Scientist: The target is a bacterial putative restriction endonuclease domain-containing protein.

Target sequence: MLKEDDRVELIEGRMYEMTPIGLRHMALVKRLGMFFSKQAGDKFIVGIQDGIRLSEYIEVYPDITILKFKDDFYVKGYPDPENDILLIIEVADKSLKYDRDRKLPLYAGAKVLEVWIVNLQEGVVEVYQYPDSKKKEYTLIRRVSGGEIKPLKLEDITLLLTQITQILKPNNG

Starting minibinder sequence: SRLVEAFEREIKEIARESKTLREFSRRGARLFKRVVGLAKDEDEGLELGDRAEETAREFVRRQEAAQ

All structures and binding outcomes here are computed; none is measured.

The first design is Glu17Gly/Glu53Pro. Binder Glu17 has no lasting target contact, while Glu53, in helix 3, hydrogen-bonds to and rests against target Tyr98. What happens?

Colleague: Predicted binding is sharply reduced, with no reliable placement on the target. Glycine and proline both tend to destabilize helices, and proline cannot make that hydrogen bond, so either swap could be responsible.

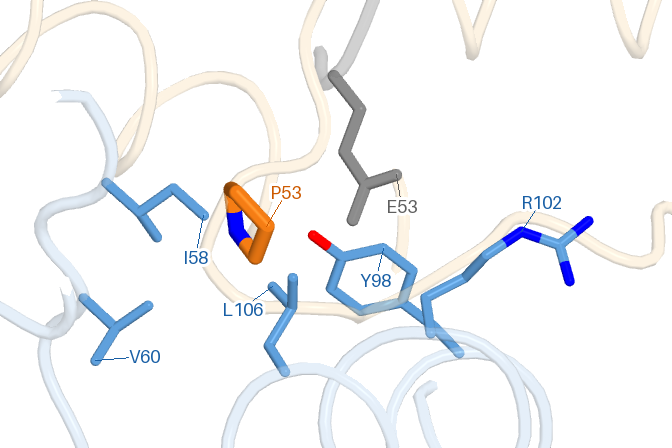
Glu53Pro overlaid on the baseline pose near target Tyr98 and Arg102, with the old side chain gray, the new one orange and target residues blue. Dashes in these pictures mark polar contacts in a single prediction; the description keeps to bonds found in a majority of the models.

Scientist: And Glu10Asp/Ala39Gly? Glu10 lies against target Ile11 and forms a salt bridge with Arg14. Ala39, in a loop, touches target Lys94 and hydrogen-bonds to it through the backbone.

Colleague: The pair is expected to hurt. The shorter aspartate only grazes its partners, and glycine keeps the hydrogen bond but loses the packing. Both side chains may simply fall short.

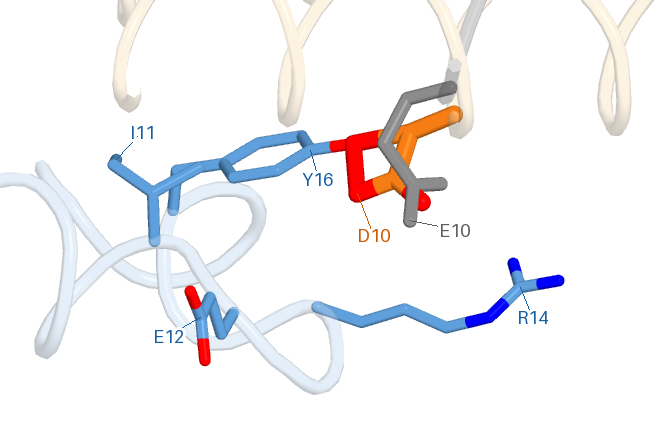
Glu10Asp beside target Ile11 and Arg14.

Scientist: What about Arg2Ile/Lys33Arg? Arg2 forms a salt bridge with target Asp5, and Lys33, in helix 2, forms one with target Asp63.

Colleague: Predicted binding is essentially unchanged, so the baseline stays. Isoleucine makes no lasting contact. Arginine keeps the Asp63 bridge, touches target Gln49 and hydrogen-bonds to the target's Tyr61 backbone. Gains and losses may cancel, or neither may matter much.

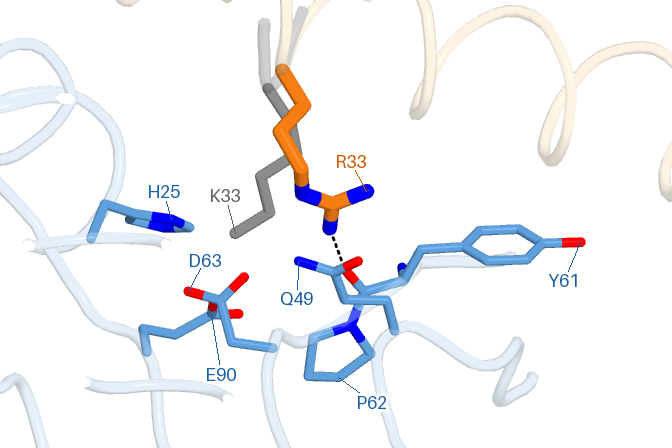
Lys33Arg with target Gln49, Tyr61 and Asp63.

Scientist: Then Leu3Lys/Arg26Leu? Leu3, in helix 1, leans on target Arg7, and Arg26 lies against target Tyr61.

Colleague: That is predicted to be very harmful, leaving no trustworthy complex. Lysine would put a positive charge beside target Arg7, and leucine cannot stack on a ring as arginine can. Either could contribute.

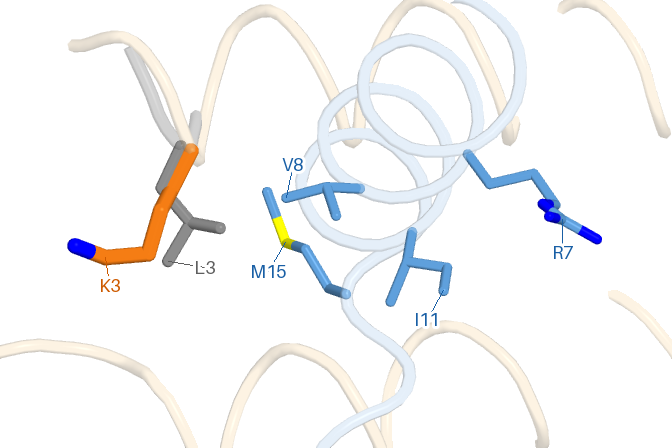
Leu3Lys near target Arg7, Val8 and Ile11.

Scientist: How does Arg22Glu/Ser25Trp fare? Arg22 grazes target Glu59, Tyr61 and Tyr78, and Ser25 sits against Glu59.

Colleague: Predicted binding is reduced. Tryptophan contacts target Ile58 and Glu59 and hydrogen-bonds to the Tyr57 backbone, but binder Glu64 loses its hold on that tyrosine. The bulk may shift the helices, and the new glutamate may be unwelcome near target Glu59.

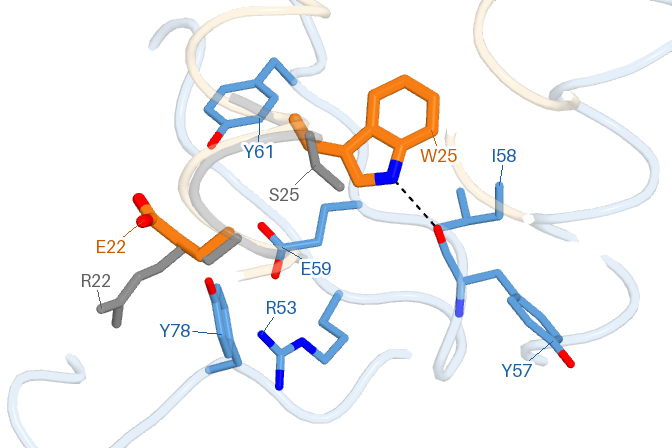
Arg22Glu/Ser25Trp with target Tyr57, Ile58, Glu59 and Tyr78.

Scientist: Consider Phe32Arg/Val60Tyr. Phe32 nestles against target Ser95 and Tyr98, and Val60 against target Tyr57.

Colleague: These swaps are predicted to be strongly deleterious, and no dependable binding mode emerges. One puts a charge where a hydrophobic ring sat, and the other may crowd a spot that fits valine.

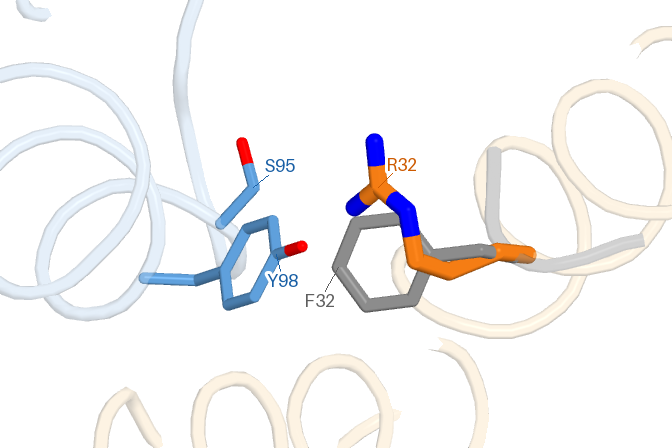
Phe32Arg near target Ser95 and Tyr98.

Scientist: What of Glu5Arg/Glu64Arg? Glu5 has no regular target partner. Glu64, late in helix 3, touches and hydrogen-bonds to target Tyr57.

Colleague: Predicted binding is improved, and this becomes the baseline. Arg64 still rests on Tyr57, without the hydrogen bond, while Arg5 makes no lasting contact. Binder Leu3 gains a backbone hydrogen bond to target Glu4. Positive charge may suit the acidic residues near target Tyr57, but neither swap can be credited alone.

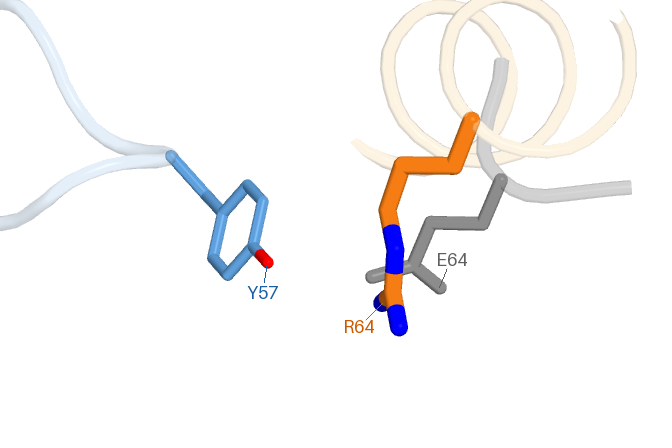
Glu64Arg beside target Tyr57.

Scientist: From there, Arg2Glu/Lys33Arg? In this baseline, Arg2 bridges to target Asp5, touches Glu4 and hydrogen-bonds to it through the backbone. Lys33 bridges to target Asp63 and bonds to the Tyr61 backbone.

Colleague: This combination is predicted to be harmful. Glu2 only brushes target Leu10, while Arg33 keeps lysine's interactions and adds target Gln49. Elsewhere, binder Arg22 loses target Glu59, and binder Glu42 loses its hydrogen bond to target Gln121. A shift across the interface may be the cost.

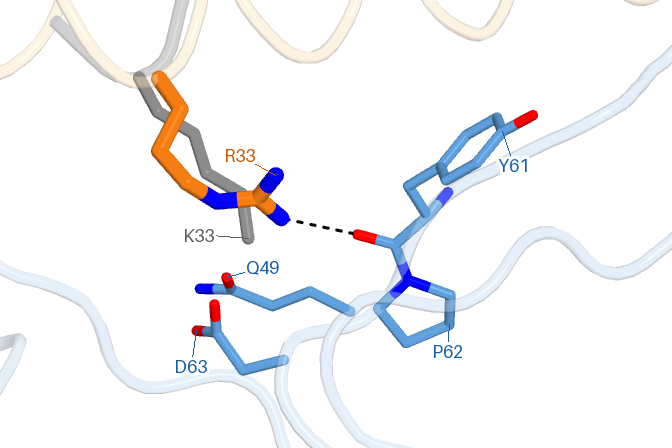
Lys33Arg with target Gln49, Tyr61, Pro62 and Asp63.

Scientist: And Gly49Arg/Asp50Glu, in helix 3? Gly49 is just within reach of target Tyr98, and Asp50 forms a salt bridge with target Arg102.

Colleague: Predicted binding drops steeply, and the binder's position becomes uncertain. Glutamate preserves the charge, so I suspect the arginine, which adds bulk near target Tyr98 and positive charge near Arg102. The swaps aren't separated, though.

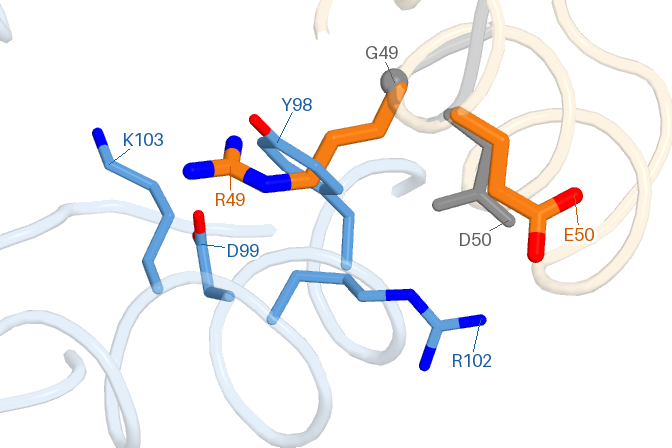
Gly49Arg/Asp50Glu overlaid on the baseline pose near target Tyr98 and Arg102.

Scientist: What about Glu10Arg/Glu42Arg? Glu10 touches target Ile11 and pairs with Arg14. Glu42 lies against target Leu96, Lys97 and Gln121, hydrogen-bonding to the glutamine.

Colleague: They are expected to hurt badly, with no credible complex predicted. Both reverse a charge beside a positive target residue, so repulsion is plausible.

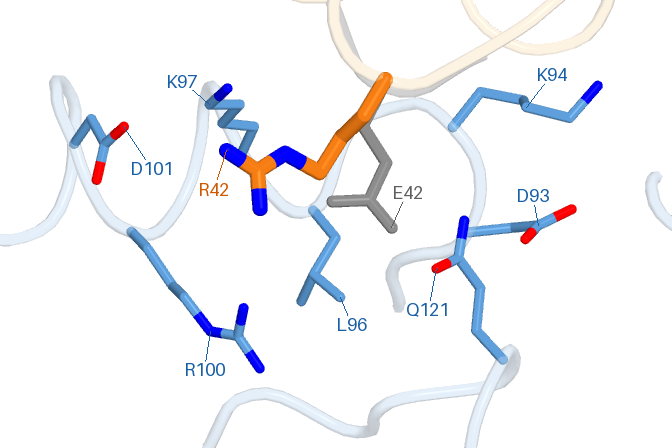
Glu42Arg overlaid on the baseline pose near target Leu96, Lys97 and Gln121.

Scientist: And Lys33Arg/Glu42Asp? Lys33 holds target Asp63 and the Tyr61 backbone, and Glu42 has those same Leu96, Lys97 and Gln121 contacts.

Colleague: Predicted binding is reduced. Arg33 keeps its partners and adds target His25 and Gln49. Asp42 retains Lys97 and the Gln121 hydrogen bond but no longer lies against Leu96 or Gln121. Glutamate's length may matter, although an arginine at 33 could share the blame.

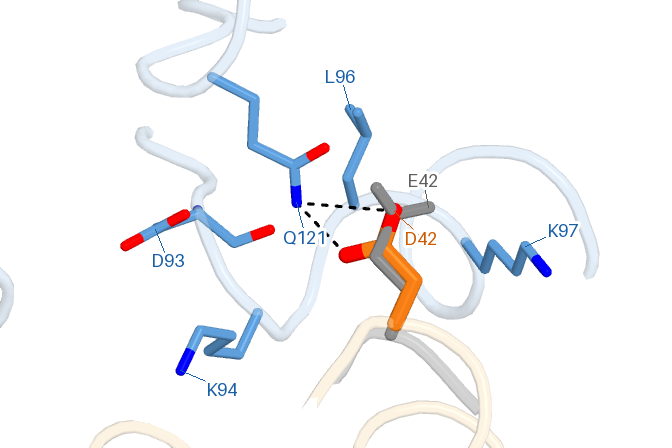
Glu42Asp with target Leu96, Lys97 and Gln121.

Scientist: How about Leu3Gln/Ala29Gly? Leu3 rests on target Arg7 and Ile11, with its backbone bonded to Glu4. Ala29 touches target Tyr61.

Colleague: The effect is predicted to be severely deleterious, with no convincing placement. Both designs that make position 3 polar fare poorly, suggesting it needs a hydrophobic side chain. But glycine also removes a methyl group from target Tyr61 and may loosen helix 2.

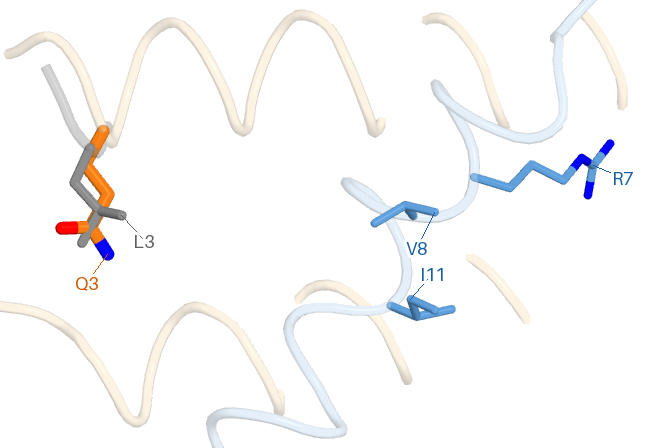
Leu3Gln near target Arg7, Val8 and Ile11.

Scientist: Then Ser1Asp/Leu38Tyr? Ser1 skims target Glu4. Leu38, ending helix 2, contacts target Arg7 and Leu10, and its backbone hydrogen-bonds to Arg7.

Colleague: This is predicted to be neutral, and the baseline stands. Tyrosine keeps those contacts, adds target Leu2, Met15 and Thr19, and hydrogen-bonds to the target's Glu17 backbone. Asp1 sits close to the like-charged target Glu4, which might offset a gain.

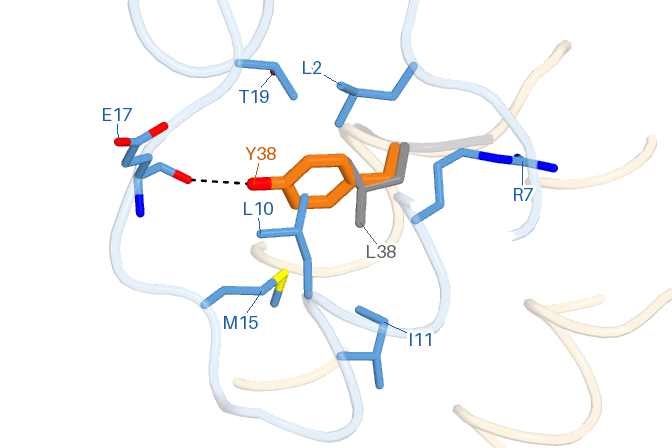
Leu38Tyr with target Arg7, Leu10, Met15, Glu17 and Thr19.

Scientist: What happens with Lys40Glu/Asp43Met? Lys40, in the loop, grazes target Met1, Arg7 and Lys94. Asp43 forms a salt bridge with target Lys97.

Colleague: Predicted binding is greatly reduced. Methionine touches Lys97 but cannot pair with its charge, and Glu40 stays peripheral. The hydrogen bonds from binder Leu3 to target Glu4 and from binder Lys33 to target Tyr61 also disappear. The lost salt bridge is a likely contributor.

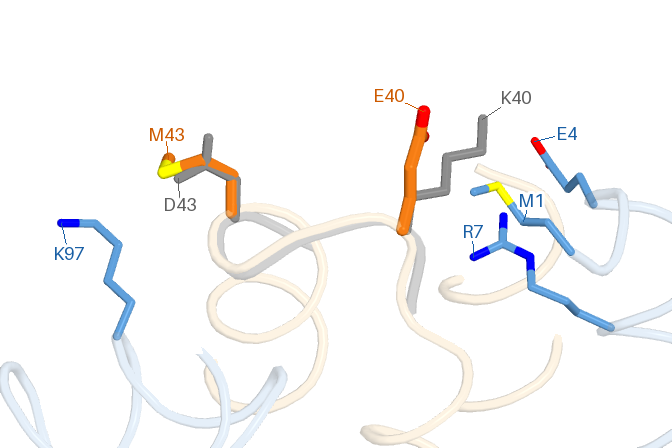
Lys40Glu/Asp43Met with target Met1, Glu4, Arg7 and Lys97.

Scientist: And Glu53Asp/Arg57Leu? Glu53 touches and hydrogen-bonds to target Tyr98, while Arg57 has no consistent target contact.

Colleague: The pair is predicted to be deleterious. Aspartate keeps both Tyr98 interactions, and leucine stays clear of the target. Binder Lys33 loses its bond to the target's Tyr61 backbone, but contacts at the swapped positions don't explain the result.

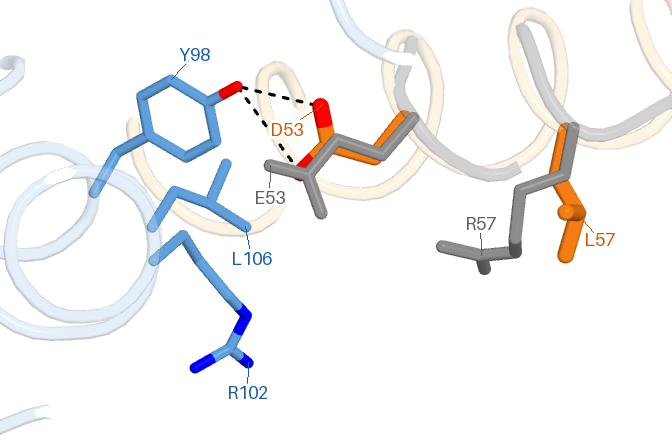
Glu53Asp/Arg57Leu near target Tyr98, Arg102 and Leu106.

Scientist: What of Arg26Leu/Val35Ile, in helix 2? Arg26 rests on target Tyr61, and Val35 on target Ile11.

Colleague: Predicted binding is reduced here too. Both new residues keep those partners, yet binder Arg22 loses target Glu59 and binder Arg34 loses target Tyr16. Arg26Leu appears in both this design and an earlier unfavorable one, so arginine may suit the ring better, though it never changes alone.

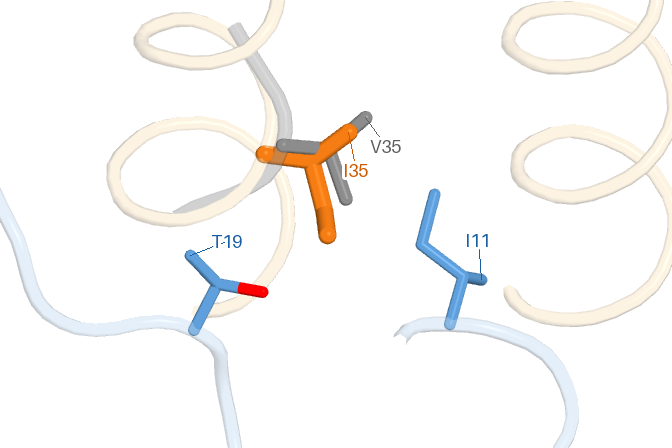
Val35Ile beside target Ile11 and Thr19.

Scientist: How does Asp43Gly/Glu53Lys do? Asp43 pairs with target Lys97, and Glu53 lies against target Tyr98 and hydrogen-bonds to it.

Colleague: It is expected to hurt greatly, and no reliable complex forms in the prediction. Glycine removes the salt bridge, and lysine brings positive charge toward target Arg102. This basic stretch of the target probably favors acids at both positions.

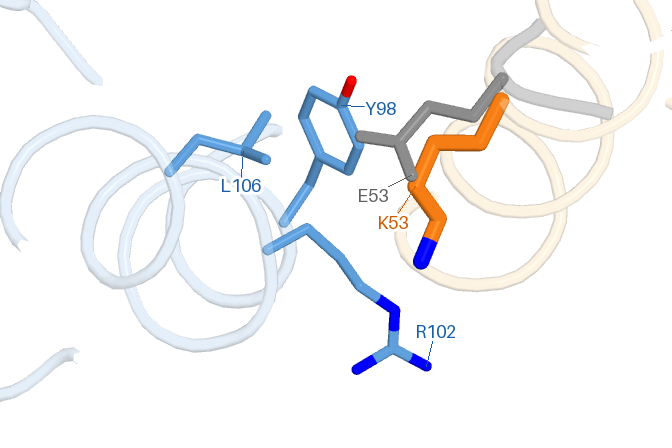
Glu53Lys overlaid on the baseline pose near target Tyr98, Arg102 and Leu106.

Scientist: And Arg2Glu/Asp50Leu? Arg2 bridges to target Asp5 and holds Glu4 through packing and a backbone hydrogen bond. Asp50 bridges to target Arg102.

Colleague: These swaps are predicted to be beneficial, and they join the baseline. Glu2 keeps the Glu4 interactions but loses the Asp5 bridge. Leu50 lies against target Arg102, and binder Glu53 now touches that arginine and takes over the salt bridge. Leucine may cover the arginine's hydrocarbon stem while glutamate meets its charge. Arg2Glu appeared earlier in an unfavorable pair, which points toward Asp50Leu without isolating it.

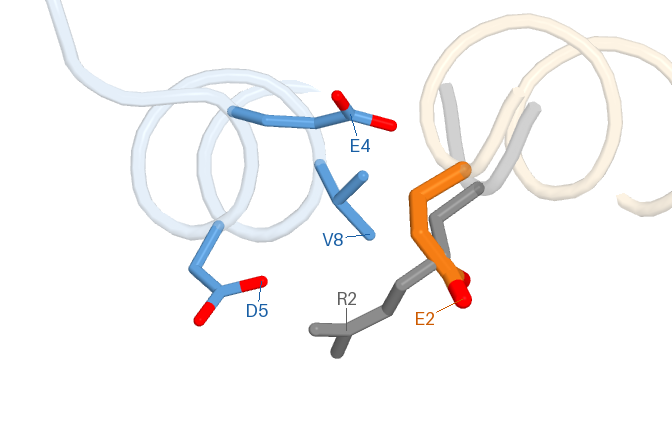
Arg2Glu near target Glu4, Asp5 and Val8.

Scientist: Which design is best overall?

Colleague: That one, carrying Arg2Glu/Glu5Arg/Asp50Leu/Glu64Arg. Its predicted binding is greatly improved over the start, and its modelled interface is confident.

Final sequence: SELVRAFEREIKEIARESKTLREFSRRGARLFKRVVGLAKDEDEGLELGLRAEETAREFVRRQRAAQ

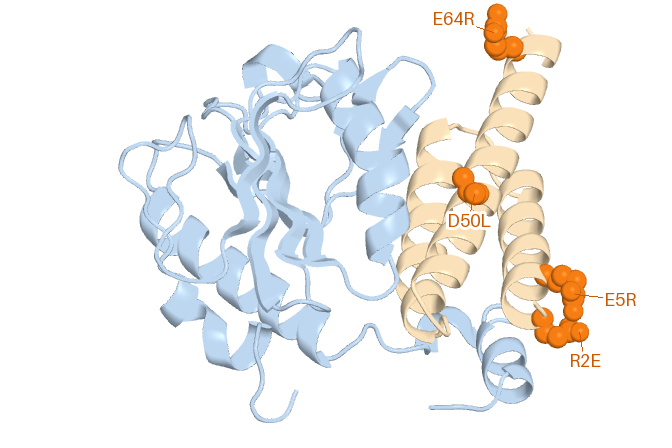
The final complex, with the target pale blue, the binder pale orange and side chains that differ from the start as orange spheres.

Scientist: So what does this target want from a binder?

Colleague: The predictions favor acids facing its basic residues: binder Glu42 and Asp43 at target Lys97, Glu44 at target Arg7, and Glu53 at target Tyr98 and Arg102. Its acidic residues take positive partners, with binder Arg9 at target Glu12, Arg22 at Glu59 and Lys33 at Asp63.

They also favor hydrophobic packing: binder Leu3 on target Arg7, Val35 on Ile11, Phe32 and Leu46 on Tyr98, and Leu50 on Arg102. Target Tyr61 takes binder Arg26 and Ala29, and target Tyr57 takes binder Leu21, Val60 and Arg64. The backbones of binder Leu38 and Ala39 hydrogen-bond to target Arg7 and Lys94, and position 38 appears to have room for a ring.

Because swaps come in pairs, single-position preferences remain inferences. Still, the predictions argue against new glycine or proline in the helices, polar residues at binder positions 3 and 32, added bulk at 25, 49 and 60, shortening the glutamates at 10, 42 and 53, and positive charge facing target Arg14, Lys97 or Arg102.